User: The target is a CoA-binding domain-containing protein from Sulfolobales, possibly just one domain of it, and the binder is an 81-residue minibinder.

Target sequence: MSSEDELIKYILENYKNIATIGFSKDPSKPAHQVPKFLISKGYNVYPVNPSADEILGRKSYKSLLEIPDKIDVVEVFRPSSEVPKIVDEVLERVKQKGDVKVIWLQEGIRNDEAAEKARKAGLIVIQDRCMYKEYMKKIGRVENPPPVSKIE

Starting binder: QDMSLRNMYALLRAQAQDMLEEVEEEDEEDGEEAREVRAHLRMLRDFMRSEEEGENDERARRRLERFRREIRRLRRALRRQ

The two are predicted to dock like this:
């Protein structure tokens, strides 16, 4: 198992408080289906979506900074071009609250410059990886999991 | 920096920091083994903080693998308590 695989497994086993930036209200989208899956596995998921008051019975926050609870992982479902601004917001939260250990950019989302900035500030950055697929591989021991759309 | 080496630092730092936070929350327990584990965790945390900034050589990689084994041993010892 590679060092990245070990890091991912550690994250999934030990960090349960997840803020999901871009949590979609649309149940047909991965940005809804993946965090719903994580909820079903016992993760504490906090939606961040300014366009919603509530998603899956959970208060939706207008920003990461407004979540009063401890956050371990910031899961990102926003375009790669928005990642630098999201990293800046995470770093502000670290400064204000002293939490957040991981930024996780979901599948198809990558910004190497922004990721490097976050890593230099002491954060773990995972890029272009689906949390559902990684959970199934690392925790569920399912090498080729079905698409997340099929588990609804 | 090598992505593999960076990931090893990140993992070991996260493990040491998390275990130290957990042990400090429990406090009061004072078996000699628990005190030894806390002391090792502080040393590992401090070492990894100083090493993150410029790790480039083969000796550092060997040292990291040694710390990886030490961290795993300490995790198992803490879980038995």
């Amino acid at each position: 198992m590679s060092s990245e695989d070990e890091l991912i497994k550690y994250i999934l086993e030990n960090y349960k408080n997840i803020a999901t930036i871009g949590f979609s209200k649309d149940p047909s989208k991965p940005a809804h289906q993946v965090p719903k899956f994580l909820i079903s596995k016992g993760y504490n998921v906090y939606p961040v979506n300014p366009s919603a008051d509530e998603i899956l019975g959970r208060k939706s926050y207008k920003s990461l900074l407004e979540i009063p609870d401890k956050i371990d992982v910031v899961e990102v479902f926003r375009p790669s071009s928005e990642v630098p601004k999201i990293v800046d917001e995470v770093l502000e939260r670290v400064k204000q609250k002293g939490d957040v250990k991981v930024i996780w950019l979901q599948e198809g989302i990558r910004n190497d410059e922004a990721a490097e900035k976050a890593r230099k500030a002491g954060l773990i950055v995972i890029q272009d990886r689906c949390m559902y697929k990684e959970y199934m591989k690392k925790i569920g021991r399912v090498e080729n999991p079905p698409p997340v759309s099929k588990i609804e | 920096q090598d992505m593999s080496l960076r990931n090893m630092y990140a993992l070991l730092r996260a493990q040491a920091q998390d275990m130290l936070e957990e042990v400090e929350e429990e406090d009061e327990e004072d078996g000699e083994e628990a005190r030894e584990v806390r002391a090792h965790l502080r040393m590992l945390r401090d070492f990894m903080r100083s090493e993150e900034e410029g790790e480039n050589d083969e000796r550092a990689r060997r040292r990291l693998e040694r710390f990886r084994r030490e961290i795993r041993r300490l995790r198992r010892a803490l879980r038995r308590q």

Where do they meet?

Advisor: The binder's first helix lies against the target's Ser3, Glu4, Glu6, Leu7, Tyr10 and Tyr15, with charged contacts to Lys101 and Glu116. Its third helix also reaches the target's Glu6. All structures and outcomes here are computed predictions, not experimental measurements.

User: What consequence does Q15R/E28Q/H40F in the binder have for binding?

Advisor: Predicted binding becomes stronger. The binder's Arg15 packs against the target's Tyr10, as Gln15 does, while positions 28 and 40 have no stable target contact before or after. Arginine can lie favorably against an aromatic ring, but the contacts don't explain the gain, and no single edit can be credited. This variant becomes the baseline.

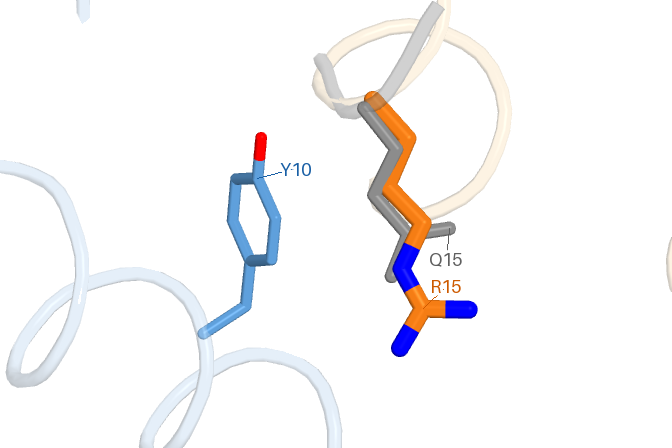
Q15R beside the target's Tyr10, with the old side chain gray, the new one orange and target residues blue. Each close-up shows one of several predicted models, with close polar atoms joined by dashes; the discussion ignores those that don't recur across predictions.

User: Is binding worse or better with R6F?

Advisor: Neither; it is predicted to be about the same. The binder's Arg6 forms a salt bridge with the target's Glu116 but also rests against the like-charged Arg119. Phe6 keeps neither contact, and the binder's Glu21 gains a salt bridge with the target's Lys70. Lost attraction may be offset by relieved repulsion or the new bridge. The baseline stays.

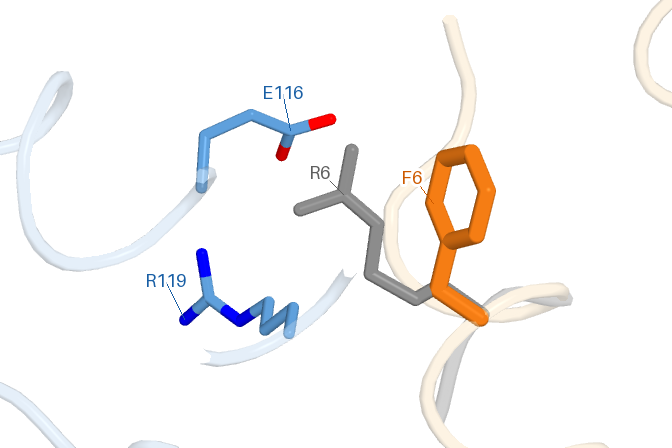
R6F with the target's Glu116 and Arg119.

User: Is the S4A variant worth synthesizing if my goal is tighter binding?

Advisor: Yes, likely worth it, as predicted binding improves. The binder's Ala4 keeps the backbone hydrogen bond that Ser4 makes with the target's Ser3, and the binder's Arg6 stops packing against the target's Arg119. Alanine favors a helix more than serine does, so it may steady this end of the binder. S4A joins the baseline.

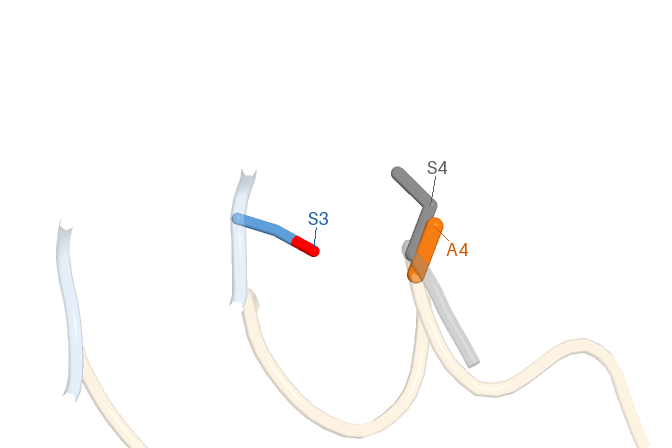
S4A next to the target's Ser3.

User: What does R6D/N7K/L11K do to binding?

Advisor: Predicted binding becomes much weaker, and the binder can no longer be placed reliably. In the baseline, its Asn7 sits against the target's Ser3, Glu4 and Leu7, and its Leu11 against Glu6, Leu7 and Tyr10. Lysines would bring charge onto this partly hydrophobic patch, while Asp6 could repel the target's Glu116. Any of these may contribute, and none is kept.

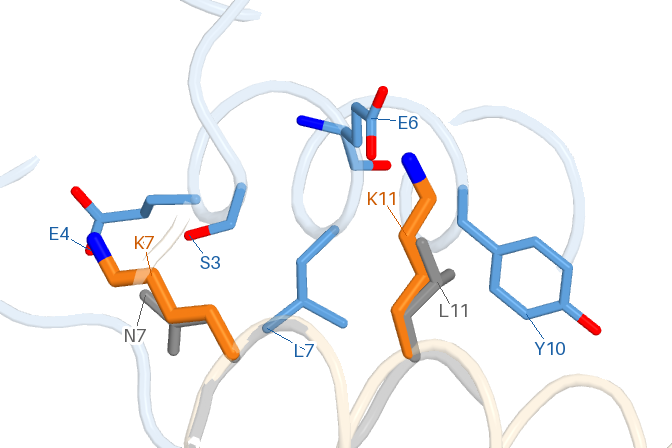
N7K and L11K, laid onto the earlier design's pose, with the target's Ser3, Glu4, Glu6, Leu7 and Tyr10.

User: Does R13M/R15M/R72N make binding worse or better?

Advisor: Neither, according to the prediction. The binder's Arg13 touches the target's Gly122 and hydrogen-bonds to its backbone; Met13 does neither. Met15 still lies against the target's Tyr10, and position 72 has no lasting contact either way. The binder's Leu11 also loses touch with the target's Glu6. These lost contacts appear dispensable here, and the baseline stands.

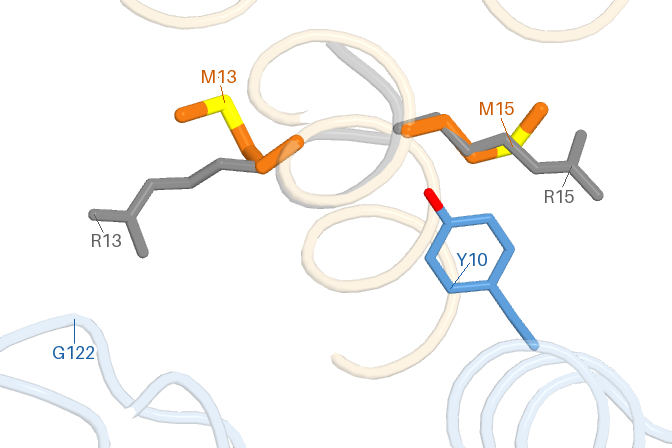
R15M and R13M with the target's Tyr10 and Gly122.

User: Is M3R/E25G/N56D worth making for tighter binding?

Advisor: Probably not; predicted binding looks unchanged. The binder's Met3 only grazes the target's Ser3 and Arg119, while Arg3 sits near the like-charged Arg110. Positions 25 and 56 stay off the interface. The binder's Arg6 trades its salt bridge with the target's Glu116 for packing against Arg119, again suggesting that the bridge is optional. The edits are not carried forward.

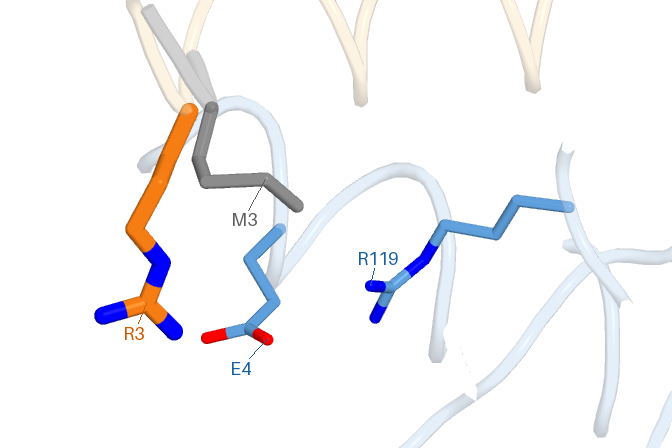
M3R with the target's Glu4 and Arg119.

User: What consequence does L11Y/R15Y/D18Y have?

Advisor: Binding is predicted to become far weaker, with no dependable docking arrangement. All three binder positions contact the target's Tyr10 in the baseline, and Asp18 also engages its Tyr15 and Lys101. Three bulky rings may crowd this surface, and tyrosine cannot replace aspartate's salt bridge, though the individual effects cannot be separated. The baseline is retained.

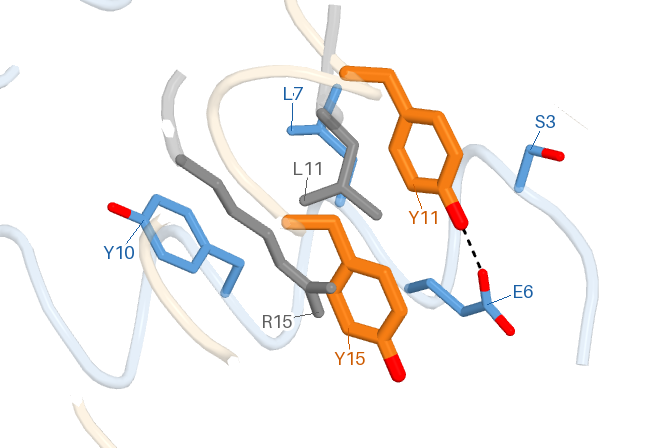
L11Y and R15Y with the target's Ser3, Glu6, Leu7 and Tyr10.

User: Is binding worse or better with M8Q/R13L/R68H?

Advisor: Much worse, in the prediction. The binder's Gln8, like Met8, just brushes the target's Ser3. Leu13 loses the hydrogen bond to the target's Gly122, His68 loses Arg68's salt bridge with the target's Glu6, and the binder's Leu11 also slips off Glu6. The variant with Met13 tolerates both the Gly122 and Leu11 losses, which casts suspicion on the missing bridge, although Gln8 or leucine itself could be responsible. None is adopted.

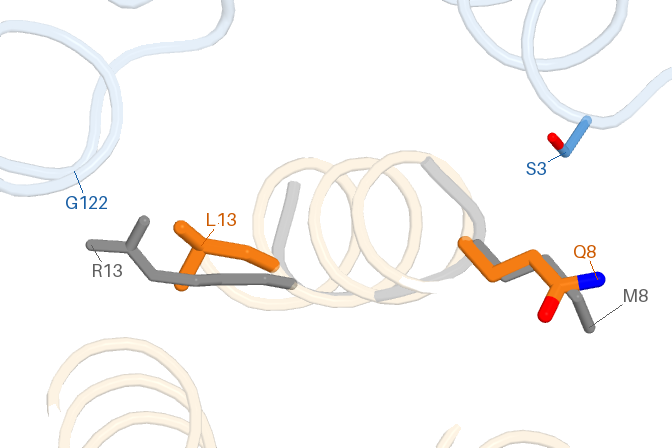
R13L and M8Q with the target's Ser3 and Gly122.

User: Would M19L be worth synthesizing for tighter binding?

Advisor: Probably not, since modelled binding is about the same. Neither methionine nor leucine at binder position 19 holds a contact with the target, so this hydrophobic swap has little to act on. The baseline keeps Met19.

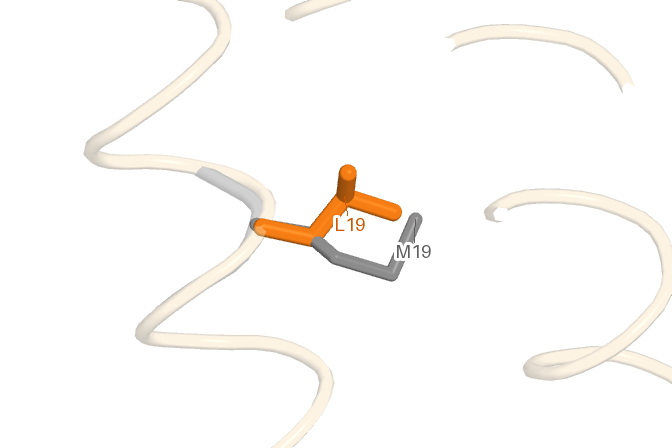
M19L, with no target residue close enough to draw.

User: How does D18N affect binding?

Advisor: Predicted binding becomes weaker. The binder's Asp18 hydrogen-bonds to the target's Tyr10 and Tyr15, packs against Tyr15 and forms a salt bridge with Lys101. Asn18 keeps the Tyr10 bond and the packing but loses the Tyr15 bond and the bridge. Because the two side chains are nearly the same shape, this lone edit suggests that the negatively charged carboxylate is what matters. Asp18 stays.

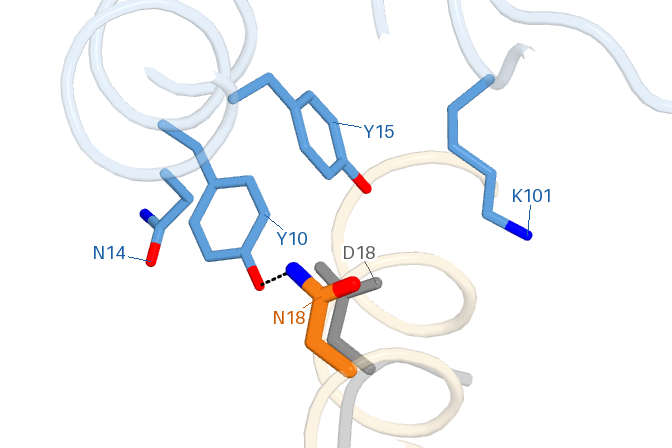
D18N among the target's Tyr10, Asn14, Tyr15 and Lys101.

User: And is D30N worse or better?

Advisor: Neither; computed binding is essentially unchanged. The chemical swap is the same, but binder position 30 lies in a loop with no stable target contact, so its charge has no target partner to lose. The baseline keeps Asp30.

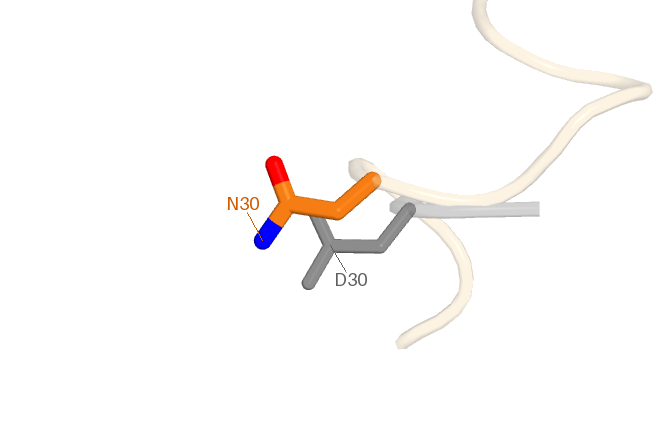
D30N, with no target residue near enough to show.

User: Is R13M/R15M/R63E worth synthesizing if I want tighter binding?

Advisor: Probably not; the prediction is level with the baseline, which remains. The binder's Met13 again gives up the target's Gly122, and Met15 stays against Tyr10. Position 63 is off the interface with either charge. The binder's Arg72 gains a salt bridge with the target's Glu6, without any evident net benefit.

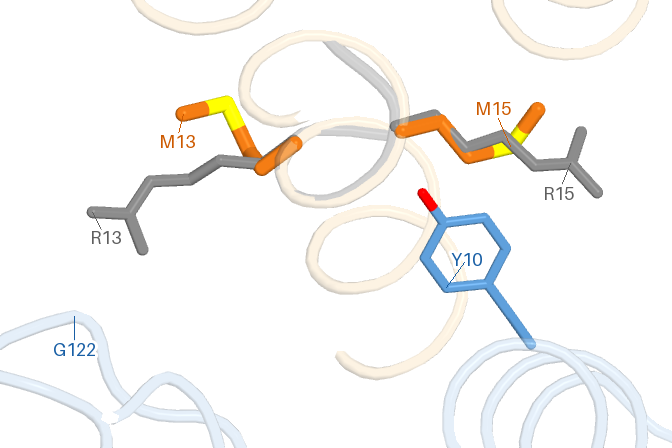
R15M and R13M beside the target's Tyr10 and Gly122.

User: What consequence does E26Q have for binding?

Advisor: None to speak of is predicted. Binder position 26 belongs to the first helix but makes no persistent target contact as glutamate or glutamine, so removing its charge breaks no interface pairing. The edit is left out.

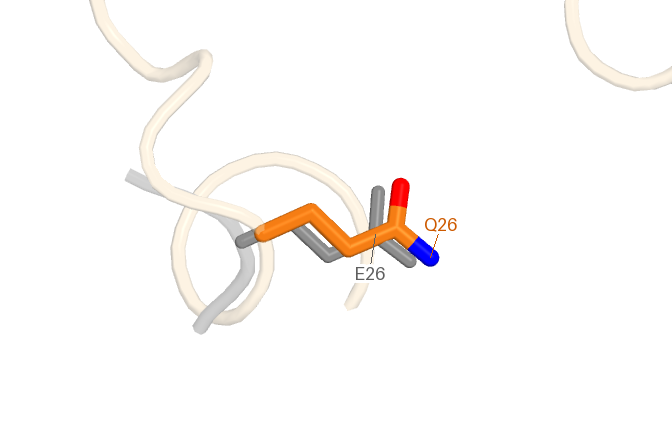
E26Q, with no target residue within drawing range.

User: Is binding worse or better with R15M alone?

Advisor: Neither; it is expected to be about the same. The binder's Met15 packs against the target's Tyr10 just as Arg15 does. That suggests the contact relies on the nonpolar part of the side chain and needs no positive charge. The baseline keeps Arg15.

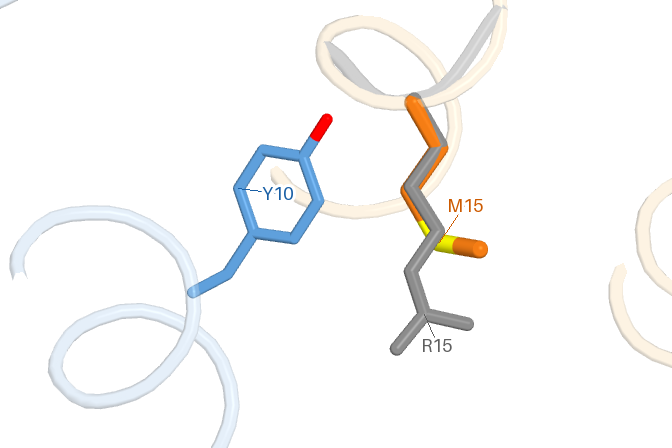
R15M against the target's Tyr10.

User: Is R15V worth making for tighter binding?

Advisor: Probably not; predicted binding looks unchanged. Even the short, branched valine at binder position 15 reaches the target's Tyr10, so length seems as dispensable as charge. Arg15 stays in the baseline.

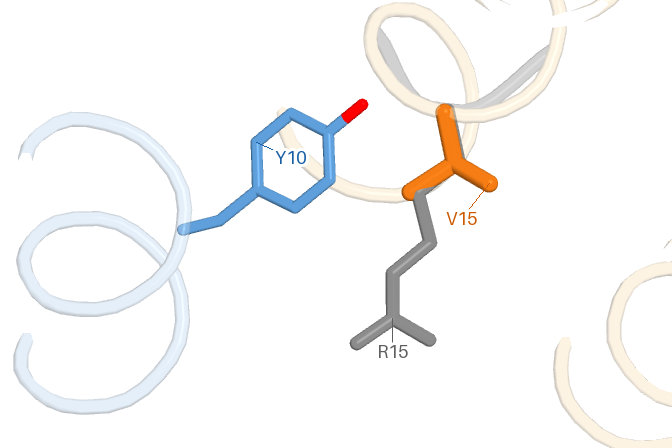
R15V against the target's Tyr10.

User: What does M3R/R15M/M43N do to binding?

Advisor: Little or nothing, by the prediction. The binder's Arg3 replaces Met3's faint contacts with a position near the target's like-charged Arg110, Met15 keeps the packing on Tyr10, and position 43 has no stable target contact before or after. The binder's Arg6 gains packing on the target's Arg119, while its Arg13 loses packing on Gly122. These shifts seem peripheral, and the baseline holds.

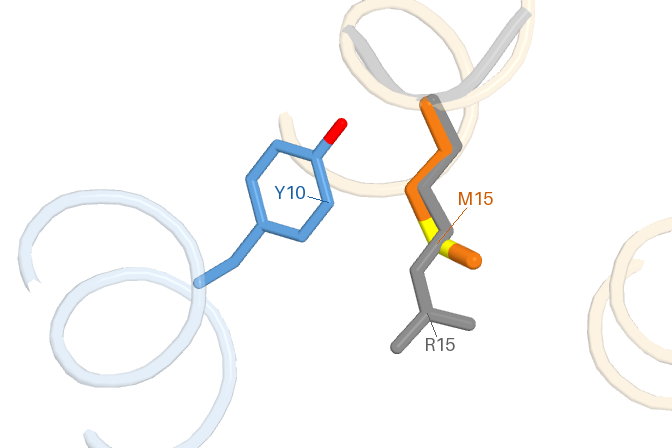
R15M with the target's Tyr10.

User: Which design is best overall?

Advisor: The one carrying S4A/Q15R/E28Q/H40F. It is predicted to bind far better than the starting design, and its interface is modelled with confidence.

Final binder: QDMALRNMYALLRARAQDMLEEVEEEDQEDGEEAREVRAFLRMLRDFMRSEEEGENDERARRRLERFRREIRRLRRALRRQ

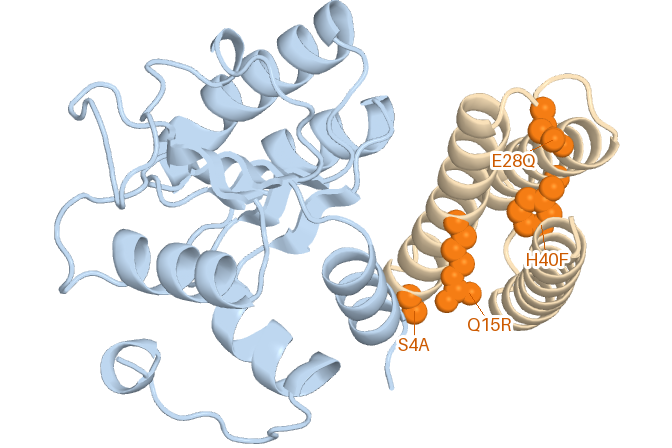
The final complex, with the target pale blue, the binder pale orange and side chains that differ from the start as orange spheres.

User: So what does this target want from a binder?

Advisor: The predictions favor a helix laid across the target's Leu7 and Tyr10, with binder Asn7, Ala10, Leu11 and Ala14 providing compact packing. The clearest requirement is a carboxylate at binder position 18, where aspartate engages the target's Tyr10, Tyr15 and Lys101. The binder's Glu21 also pairs with Lys101, though it is never edited. Alanine is favored over serine at binder position 4, and Arg68 looks worth keeping opposite the target's Glu6, on evidence from a combined variant only.

Binder position 15 accepts arginine, methionine or valine against the target's Tyr10, and the contacts of binder Arg6 and Arg13 appear optional. The predictions argue against neutralizing Asp18, and against the combinations R6D/N7K/L11K, L11Y/R15Y/D18Y and M8Q/R13L/R68H, which add charge or bulk to the central patch or strip away polar contacts around it.